The target is a DUF2384 domain-containing protein from Pseudomonadota.

Target sequence: MAGQLQDVSIPHDVQERTALVTFIKIAEAWGLTTDQQIVLLGAPARSTFFKWKKEGGAIPSDTLERISHVFSIYKCLNILFPDPQRADQWIKRENKYWHGRSALDHMMKGRMADLIDVRRYLDAQRGG

Starting nanobody, numbered sequentially along the chain: EVQLVESGGGLVQAGGSLRLSCVASGINAALHIIAWYRQPPGNERDWVATIFGRLTAYADSVKGRFTVSRDNAKNTLYLQMNSLEPEDTATYYCWDVNNNIWGQGTLVTVSS

A model of the two together, with the target as the first chain:
């Protein structure tokens, strides 16, 4: 019974495409521009971003990590806010924690740590 | 143990409809990214649709014909397939992206 716990072999670009498609749907729900999406992904070249959307392709591990933080943020928002409109609008709302800037404004600084900051803020609101 | 079990596959004539089910156990499917994939005979698995919370996304080839949904009380995902074409013939799988767990698949055959 060797390999009973082995990962099922699937094309690498297939997994990355599912992650990217899900990220884009979140970004659409939040009303993000293409430029804002690119910043969240670690500022790939625009041509690279559109190639990923159209054809797939190797997505860097840094970008996949950023996407996972965005997934966690989206999940937390939908736990915290049963009203979908409030959940989707929160990312753009002014927030005292960031001195009147939104969580989105904070994330637009472009560092991985900025995404993690928003994720940690939301985790603290859930049970913190 | 996380398990996904697909069902509802079968033989259907072109233009027909079919609803697939994916029963999840060991997870709360509402909190996971769940995707439908299909594998046509002799080909690689192709992405069909994804559901995460209330967000849904579809491959261009199925938009307008397929709808993914979830019944939280039954912890079950559905893929409603309308206006089926012979090119939709495939084994259909559900996939828990968070845990990298696949179901065993359900065969859909669309005849002319």
């Amino acid at each position: 019974m060797a390999g009973q716990l082995q990962d099922v072999s699937i094309p690498h670009d297939v997994q990355e495409r599912t992650a990217l498609v899900t990220f884009i749907k979140i970004a659409e729900a939040w009303g993000l521009t293409t430029d804002q999406q690119i910043v969240l992904l670690g500022a790939p070249a625009r041509s690279t971003f559109f190639k990923w959307k159209k054809e797939g392709g190797a997505i860097p591990s840094d970008t996949l990590e950023r996407i996972s933080h965005v997934f966690s943020i989206y999940k937390c928002l939908n736990i915290l806010f049963p009203d979908p409109q409030r959940a989707d609008q929160w990312i753009k709302r002014e927030n005292k924690y960031w001195h009147g800037r939104s969580a989105l404004d904070h994330m637009m600084k472009g560092r991985m740590a900025d995404l993690i900051d928003v994720r940690r803020y939301l985790d603290a609101q859930r049970g913190g | 143990e996380v398990q996904l079990v697909e069902s509802g596959g079968g033989l259907v004539q072109a233009g027909g409809s079919l609803r697939l089910s994916c029963v999840a156990s060991g997870i709360n499917a509402a909190l996971h990214i769940i995707a439908w994939y299909r594998q046509p005979p002799g080909n690689e698995r192709d992405w069909v649709a994804t559901i995460f919370g209330r967000l849904t996304a579809y491959a261009d080839s199925v938009k307008g014909r397929f709808t993914v949904s979830r019944d939280n009380a039954k912890n079950t995902l559905y893929l409603q397939m309308n206006s089926l074409e012979p090119e939709d013939t495939a084994t259909y799988y559900c996939w828990d992206v968070n845990n990298n767990i696949w179901g065993q698949g359900t065969l859909v055959t669309v005849s002319s």

Every structure and effect described here is a prediction, and none rests on a binding measurement.

## Variant 1: position 55

Changing L to F at position 55, in the binder's CDR2, is predicted to weaken binding greatly. In the starting design, L55 lies against target K25, I26 and Y74, whereas with phenylalanine the nanobody cannot be placed reliably on the target. Both side chains are hydrophobic, so the likely problem is shape: a rigid ring may not fit where a branched leucine does. The starting design remains the parent, on which the next variant is built.

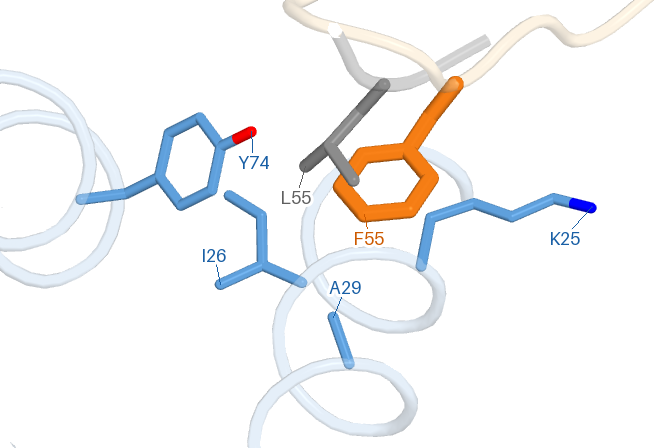
L to F at position 55, with the old side chain in gray, the new one in orange, and target K25, I26, A29 and Y74 in blue. In every panel, a dashed line is a polar contact in that particular model; the text counts only contacts that most of the models share.

## Variant 2: positions 32, 56 and 98

Together, H to D at position 32, T to I at position 56 and N to E at position 98 are computed to be favorable. Binder H32 in CDR1 and N98 in CDR3 have no lasting contact, but both acidic replacements form salt bridges with target K75. Binder residue 56 only grazes target K25 before and after. Charge pairing is a plausible explanation, although the comparison does not separate the edits. All three are carried forward.

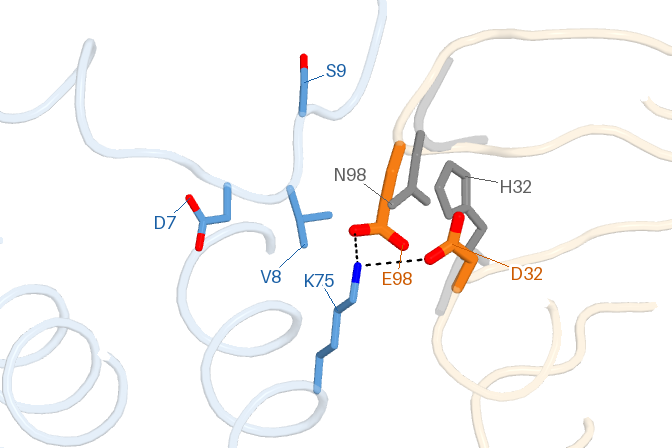
N to E at position 98 and H to D at position 32, with target D7, V8, S9 and K75.

## Variant 3: position 97

With V to F at position 97, in CDR3, the nanobody is predicted to bind more tightly. The valine makes no steady contact, while the ring reaches target Q15, T18, A19 and F71, probably burying helical surface that the shorter side chain leaves uncovered. The pose also adjusts: binder I33 meets target T22, binder W102 meets target V14, and the backbone of binder I56 hydrogen-bonds to target K25. This variant becomes the parent.

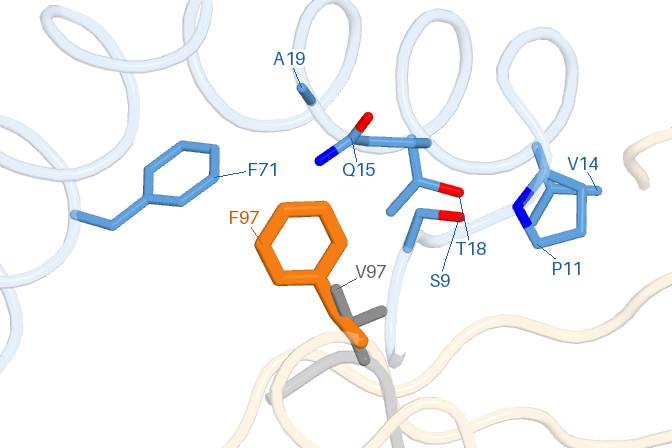
V to F at position 97, with target residues including Q15, T18, A19 and F71.

## Variant 4: position 95

The edit W to H at position 95 leaves predicted binding about the same. This CDR3 tryptophan rests on target V14 and T18, and the smaller histidine merely brushes target I10 and Q15. The contacts do not explain why the lost packing costs so little. The parent keeps W95.

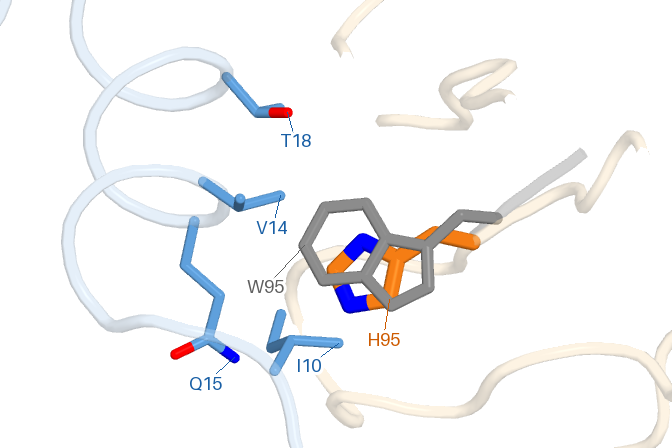
W to H at position 95, with target I10, V14, Q15 and T18.

## Variant 5: position 53

In CDR2, G to L at position 53 is predicted to stabilize the complex. Glycine has no side chain to offer and makes no persistent contact, whereas leucine settles against target Y74, K75 and N78. Although these helical residues have polar ends, the tyrosine ring and the lysine's carbon chain provide nonpolar surface, and covering it probably accounts for the gain. L53 joins the parent.

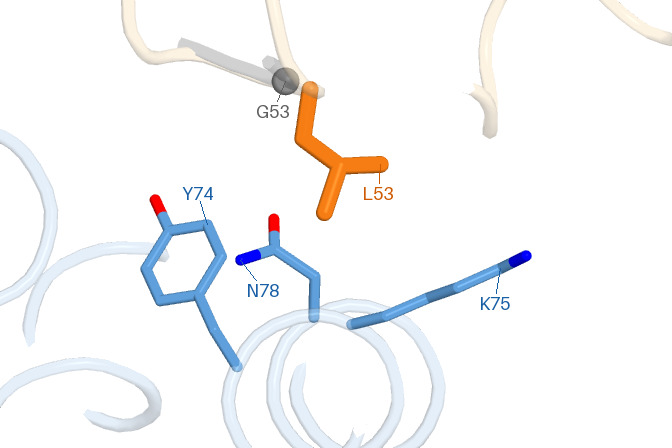
G to L at position 53, with target Y74, K75 and N78.

## Variant 6: positions 56, 57 and 97

A variant combining I to D at position 56, A to N at position 57 and F to S at position 97 is predicted to bind more weakly. Serine gives up the ring's contacts with target Q15, T18, A19 and F71. Binder D56 loses the backbone hydrogen bond to target K25, while N57 stays against that lysine as the alanine does. Loss of the ring is a likely cause, given variant 3, but the other edits may contribute. None is kept.

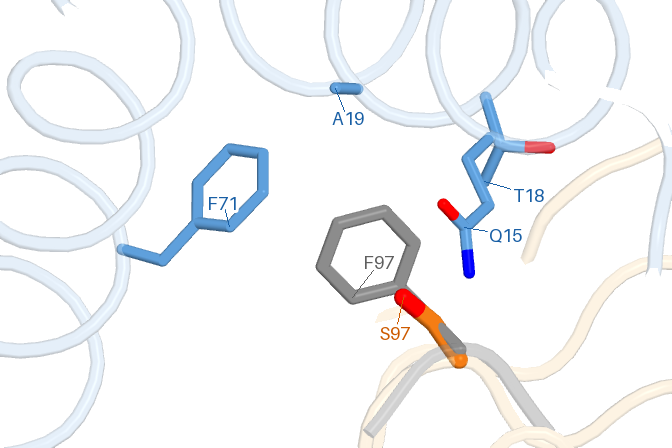
F to S at position 97, with target Q15, T18, A19 and F71.

## Variant 7: positions 33, 50 and 56

The edits I to V at position 33, T to P at position 50 and I to R at position 56 are computed to be roughly neutral as a set. Binder V33 still contacts target T22 and F71, proline turns a glancing contact with target T18 into packing, and arginine only skims target K25, without the backbone bond.

Elsewhere, binder L31 gains target I79 and binder N100 hydrogen-bonds to target Q15. Meanwhile, binder W95 and W102 leave target V14, and binder F97 leaves target T18. These gains and losses may offset each other. The parent is unchanged.

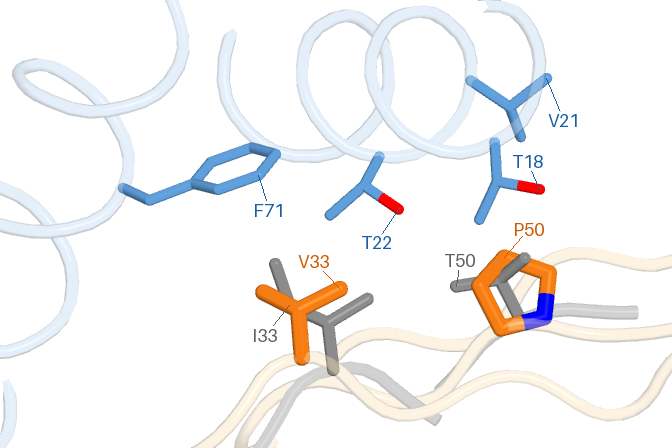
I to V at position 33 and T to P at position 50, with target T18, V21, T22 and F71.

## Variant 8: position 56

Reverting I to T at position 56 has no appreciable effect on predicted binding. The backbone hydrogen bond to target K25 fades to a marginal contact, which suggests that neither this bond nor the isoleucine side chain contributes much. I56 stays in the parent.

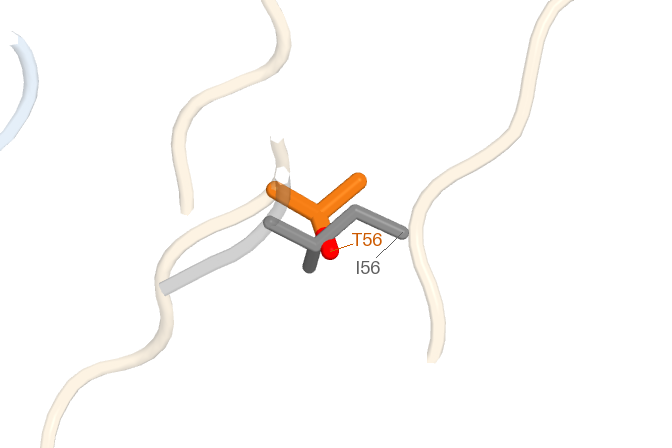
I to T at position 56, with no target residue near enough to be drawn.

## Variant 9: positions 33, 50 and 54

Combining I to P at position 33, T to I at position 50 and R to K at position 54 is predicted to destabilize the complex. Proline keeps target F71 but loses T22, isoleucine fits more closely against target T18, and lysine reproduces the arginine's contacts with target Y74, N78, P84 and D88.

Binder N100 gains a hydrogen bond to target Q15, while binder I56, W95 and F97 lose their respective interactions with target K25, V14 and T18. Proline lacks a backbone NH and restricts the chain, so it may distort CDR1, though its effect is not isolated. The edits are dropped.

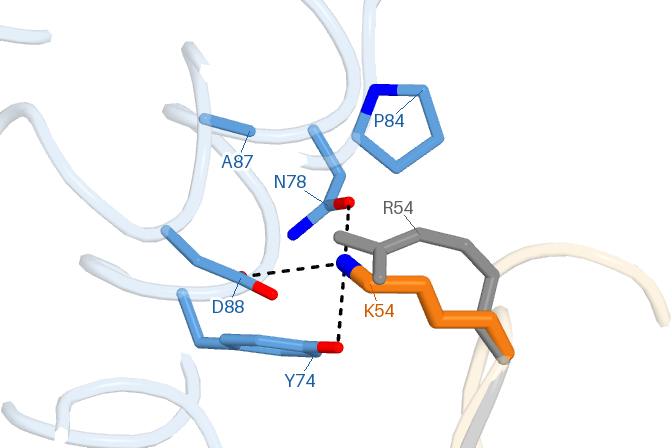
R to K at position 54, with target Y74, N78, P84, A87 and D88.

## Variant 10: position 50

The single edit T to Y at position 50, in CDR2, is computed to be strongly unfavorable. Threonine sits lightly by target T18, V21 and T22, while tyrosine presses against target V21, T22 and K25. Binder L31 also gains target I79, and binder D32 and E98 recover salt bridges to target K75 that have lapsed in the parent.

However, binder W47 leaves target R17, and binder I56 and A57 lose their hold on target K25. The ring probably needs more room than is available and displaces its neighbors, so added contacts need not mean a better fit. The parent retains T50.

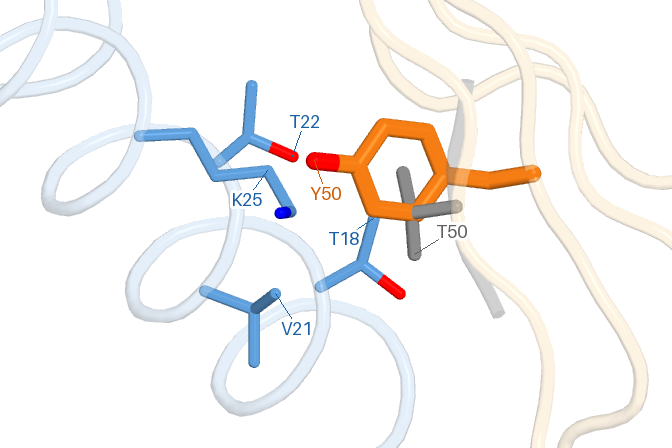
T to Y at position 50, with target T18, V21, T22 and K25.

## Variant 11: position 54

On its own, R to K at position 54 is predicted neither to strengthen nor to weaken binding. Either residue hydrogen-bonds to target Y74 and N78, lies against P84 and forms a salt bridge with D88. A long, positively charged side chain appears sufficient, which points to the other edits as the source of the loss in variant 9. R54 is retained.

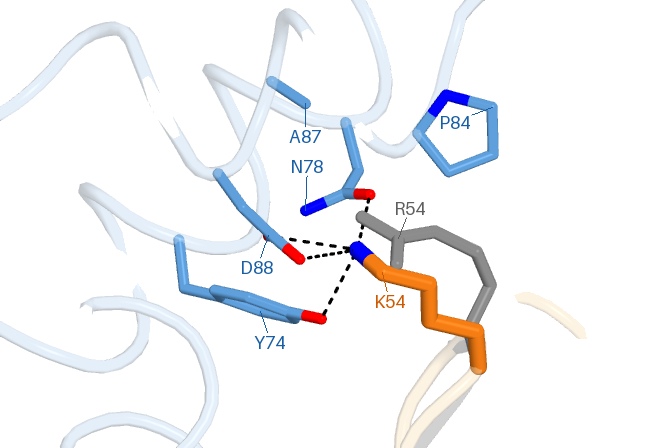
R to K at position 54, beside target Y74, N78, P84, A87 and D88.

## Variant 12: positions 35, 53 and 55

With A to G at position 35, L to N at position 53 and L to I at position 55, the nanobody is predicted to bind far more weakly. Glycine loses a faint contact with target T18, asparagine keeps target Y74 and N78 but not K75, and isoleucine retains target K25, I26 and Y74.

The pose moves. Binder I33 separates from target T22, and the framework residue Y37 loses both its packing against target V14 and its hydrogen bond to that residue's backbone. New contacts from binder L31, D32 and Y37 to target I79, K75 and I10, respectively, apparently fail to compensate. No single edit can be blamed, and the parent stands.

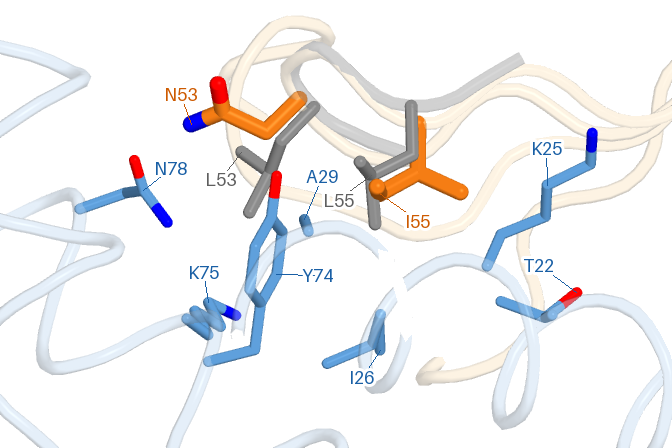
L to I at position 55 and L to N at position 53, with target residues including K25, I26, Y74, K75 and N78.

## Variant 13: positions 31, 35 and 52

The set of L to R at position 31, A to L at position 35 and F to W at position 52 is predicted to destabilize the complex severely. Binder residue 31 remains at the fringe of target K75, and the new leucine packs against target T18. Binder F52 nestles among target T22, I26, F71, Y74 and K75, and tryptophan keeps all of these except I26.

As the pose shifts, binder N100 gains a hydrogen bond to target Q15, but binder I33, W47 and I56 lose interactions with target T22, R17 and K25. Extra bulk at position 35, 52 or both may prevent close seating. The variant is set aside.

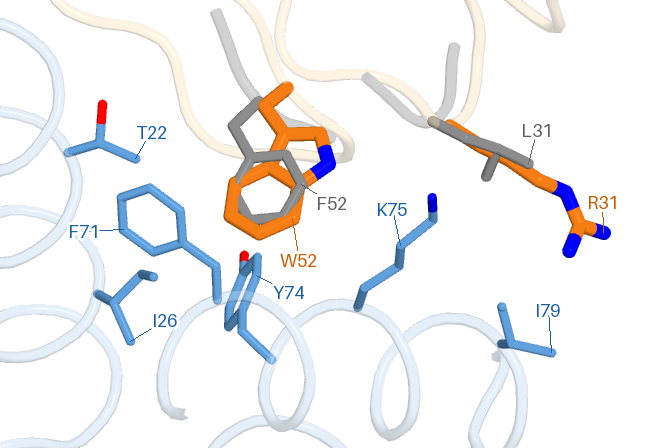
F to W at position 52 and L to R at position 31, with target T22, I26, F71, Y74, K75 and I79.

## Variant 14: position 31

After the CDR1 edit L to Y at position 31, predicted binding is essentially unchanged. Leucine hardly reaches target K75, whereas tyrosine lies against both K75 and I79. The position seems peripheral, with space for a ring but little to gain from it. L31 remains.

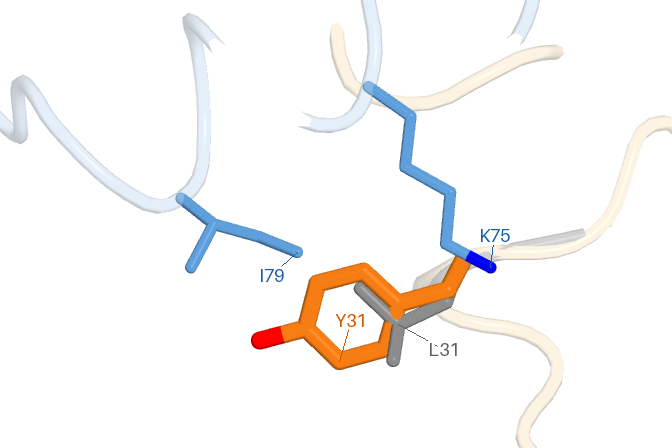
L to Y at position 31, with target K75 and I79.

## Variant 15: positions 50, 53 and 54

Taken together, T to A at position 50, L to S at position 53 and R to L at position 54 are predicted to weaken binding. Alanine preserves the threonine's light contacts, but serine keeps only target Y74. Binder L54 still meets target P84, yet lacks the hydrogen bonds to Y74 and N78 and the salt bridge to D88. The losses at positions 53 and 54 probably outweigh a regained salt bridge from binder D32 to target K75 and new packing of binder A57 against target V21. None of the edits is adopted.

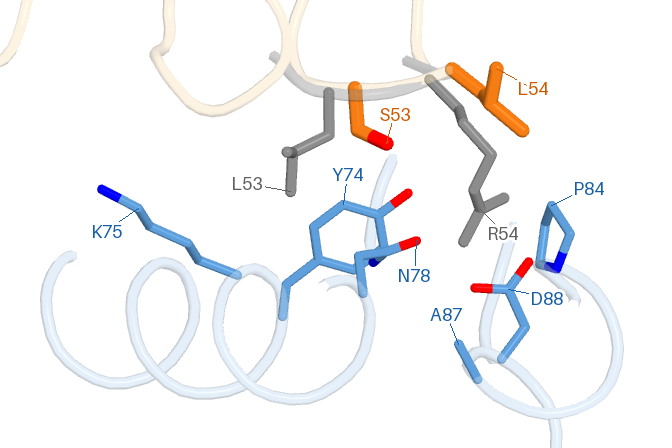
R to L at position 54 and L to S at position 53, with target Y74, K75, N78, P84, A87 and D88.

## Variant 16: position 34

Changing I to M at position 34, in CDR1, is computed to be unfavorable. Neither side chain makes steady contact with the target, so the effect is presumably indirect, perhaps through the nanobody's internal packing. Neighboring binder I33 loses target T22, while binder D32 pairs with target K75 and binder R54 hydrogen-bonds to the backbone of target P84. These mixed changes do not clearly explain the result. The parent keeps I34.

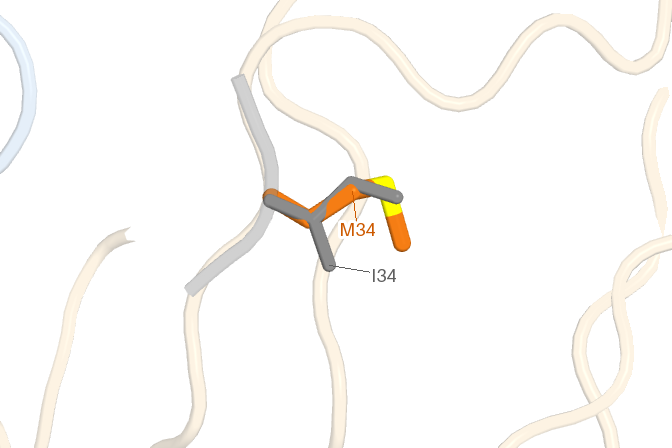
I to M at position 34, with no target residue close enough to show.

## Variant 17: position 56

A variant with I to Y at position 56 is predicted to bind about as tightly as the parent. Both residues hydrogen-bond to target K25 through the backbone, consistent with a side chain that has little part in recognition. The edit is not carried forward.

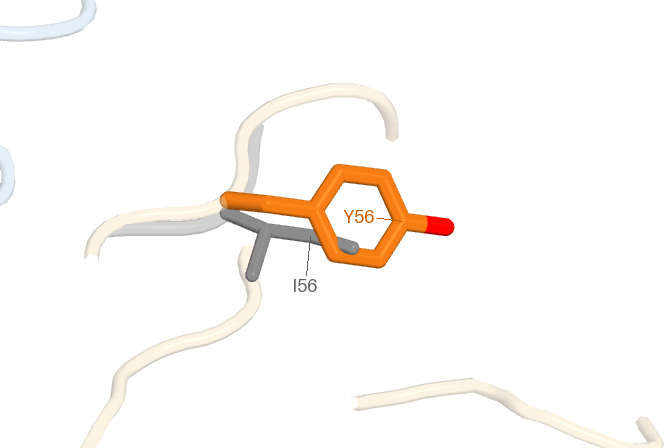
I to Y at position 56, with no target residue within drawing distance.

## Variant 18: position 32

Reverting D to H at position 32 is computed to be neutral. In this parent the aspartate only grazes target K75, and histidine makes no lasting contact, so there seems little to lose. With variant 8, this hints that binder E98 supplied the gain in variant 2, but that edit is never tested alone and its salt bridge does not persist. D32 stays.

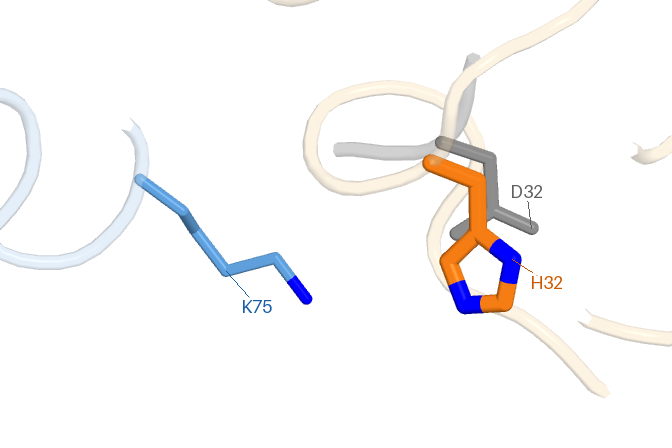
D to H at position 32, with target K75.

## The resulting design and the target's preferences

The best design is variant 5, which is predicted to bind far more tightly than the starting nanobody and has a confidently modelled interface. It carries H to D at position 32, G to L at position 53, T to I at position 56, V to F at position 97 and N to E at position 98.

Final sequence: EVQLVESGGGLVQAGGSLRLSCVASGINAALDIIAWYRQPPGNERDWVATIFLRLIAYADSVKGRFTVSRDNAKNTLYLQMNSLEPEDTATYYCWDFENNIWGQGTLVTVSS

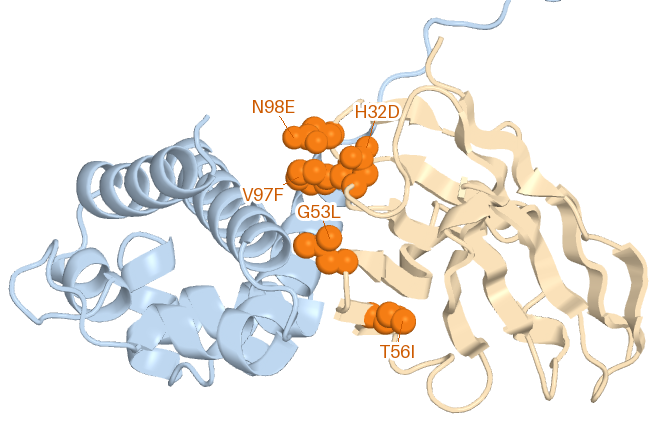
The whole final complex, with the target in pale blue, the binder in pale orange and the side chains that differ from the start as orange spheres.

The predictions favor a binder that covers the target's helices with closely fitted hydrophobic side chains. The clearest gains come from filling unused space: a leucine at binder position 53 against target Y74, K75 and N78, and a phenylalanine at position 97 against target Q15, T18, A19 and F71. Binder I33, F52 and L55 cover the patch around target T22, I26, F71 and Y74, while framework Y37, W47 and W102 extend the interface along the target from I10 to V21. At binder position 54, either arginine or lysine supplies hydrogen bonds and a positive charge opposite target D88.

Binder positions 31, 32, 56 and 95 tolerate the single edits tried, without predicted benefit. The predictions disfavor an aromatic ring at position 50 or 55 and methionine at position 34. Less certainly, because the edits come in groups, they also disfavor small polar residues at 53 or 97, loss of charge at 54, proline at 33 and added bulk at 35 or 52.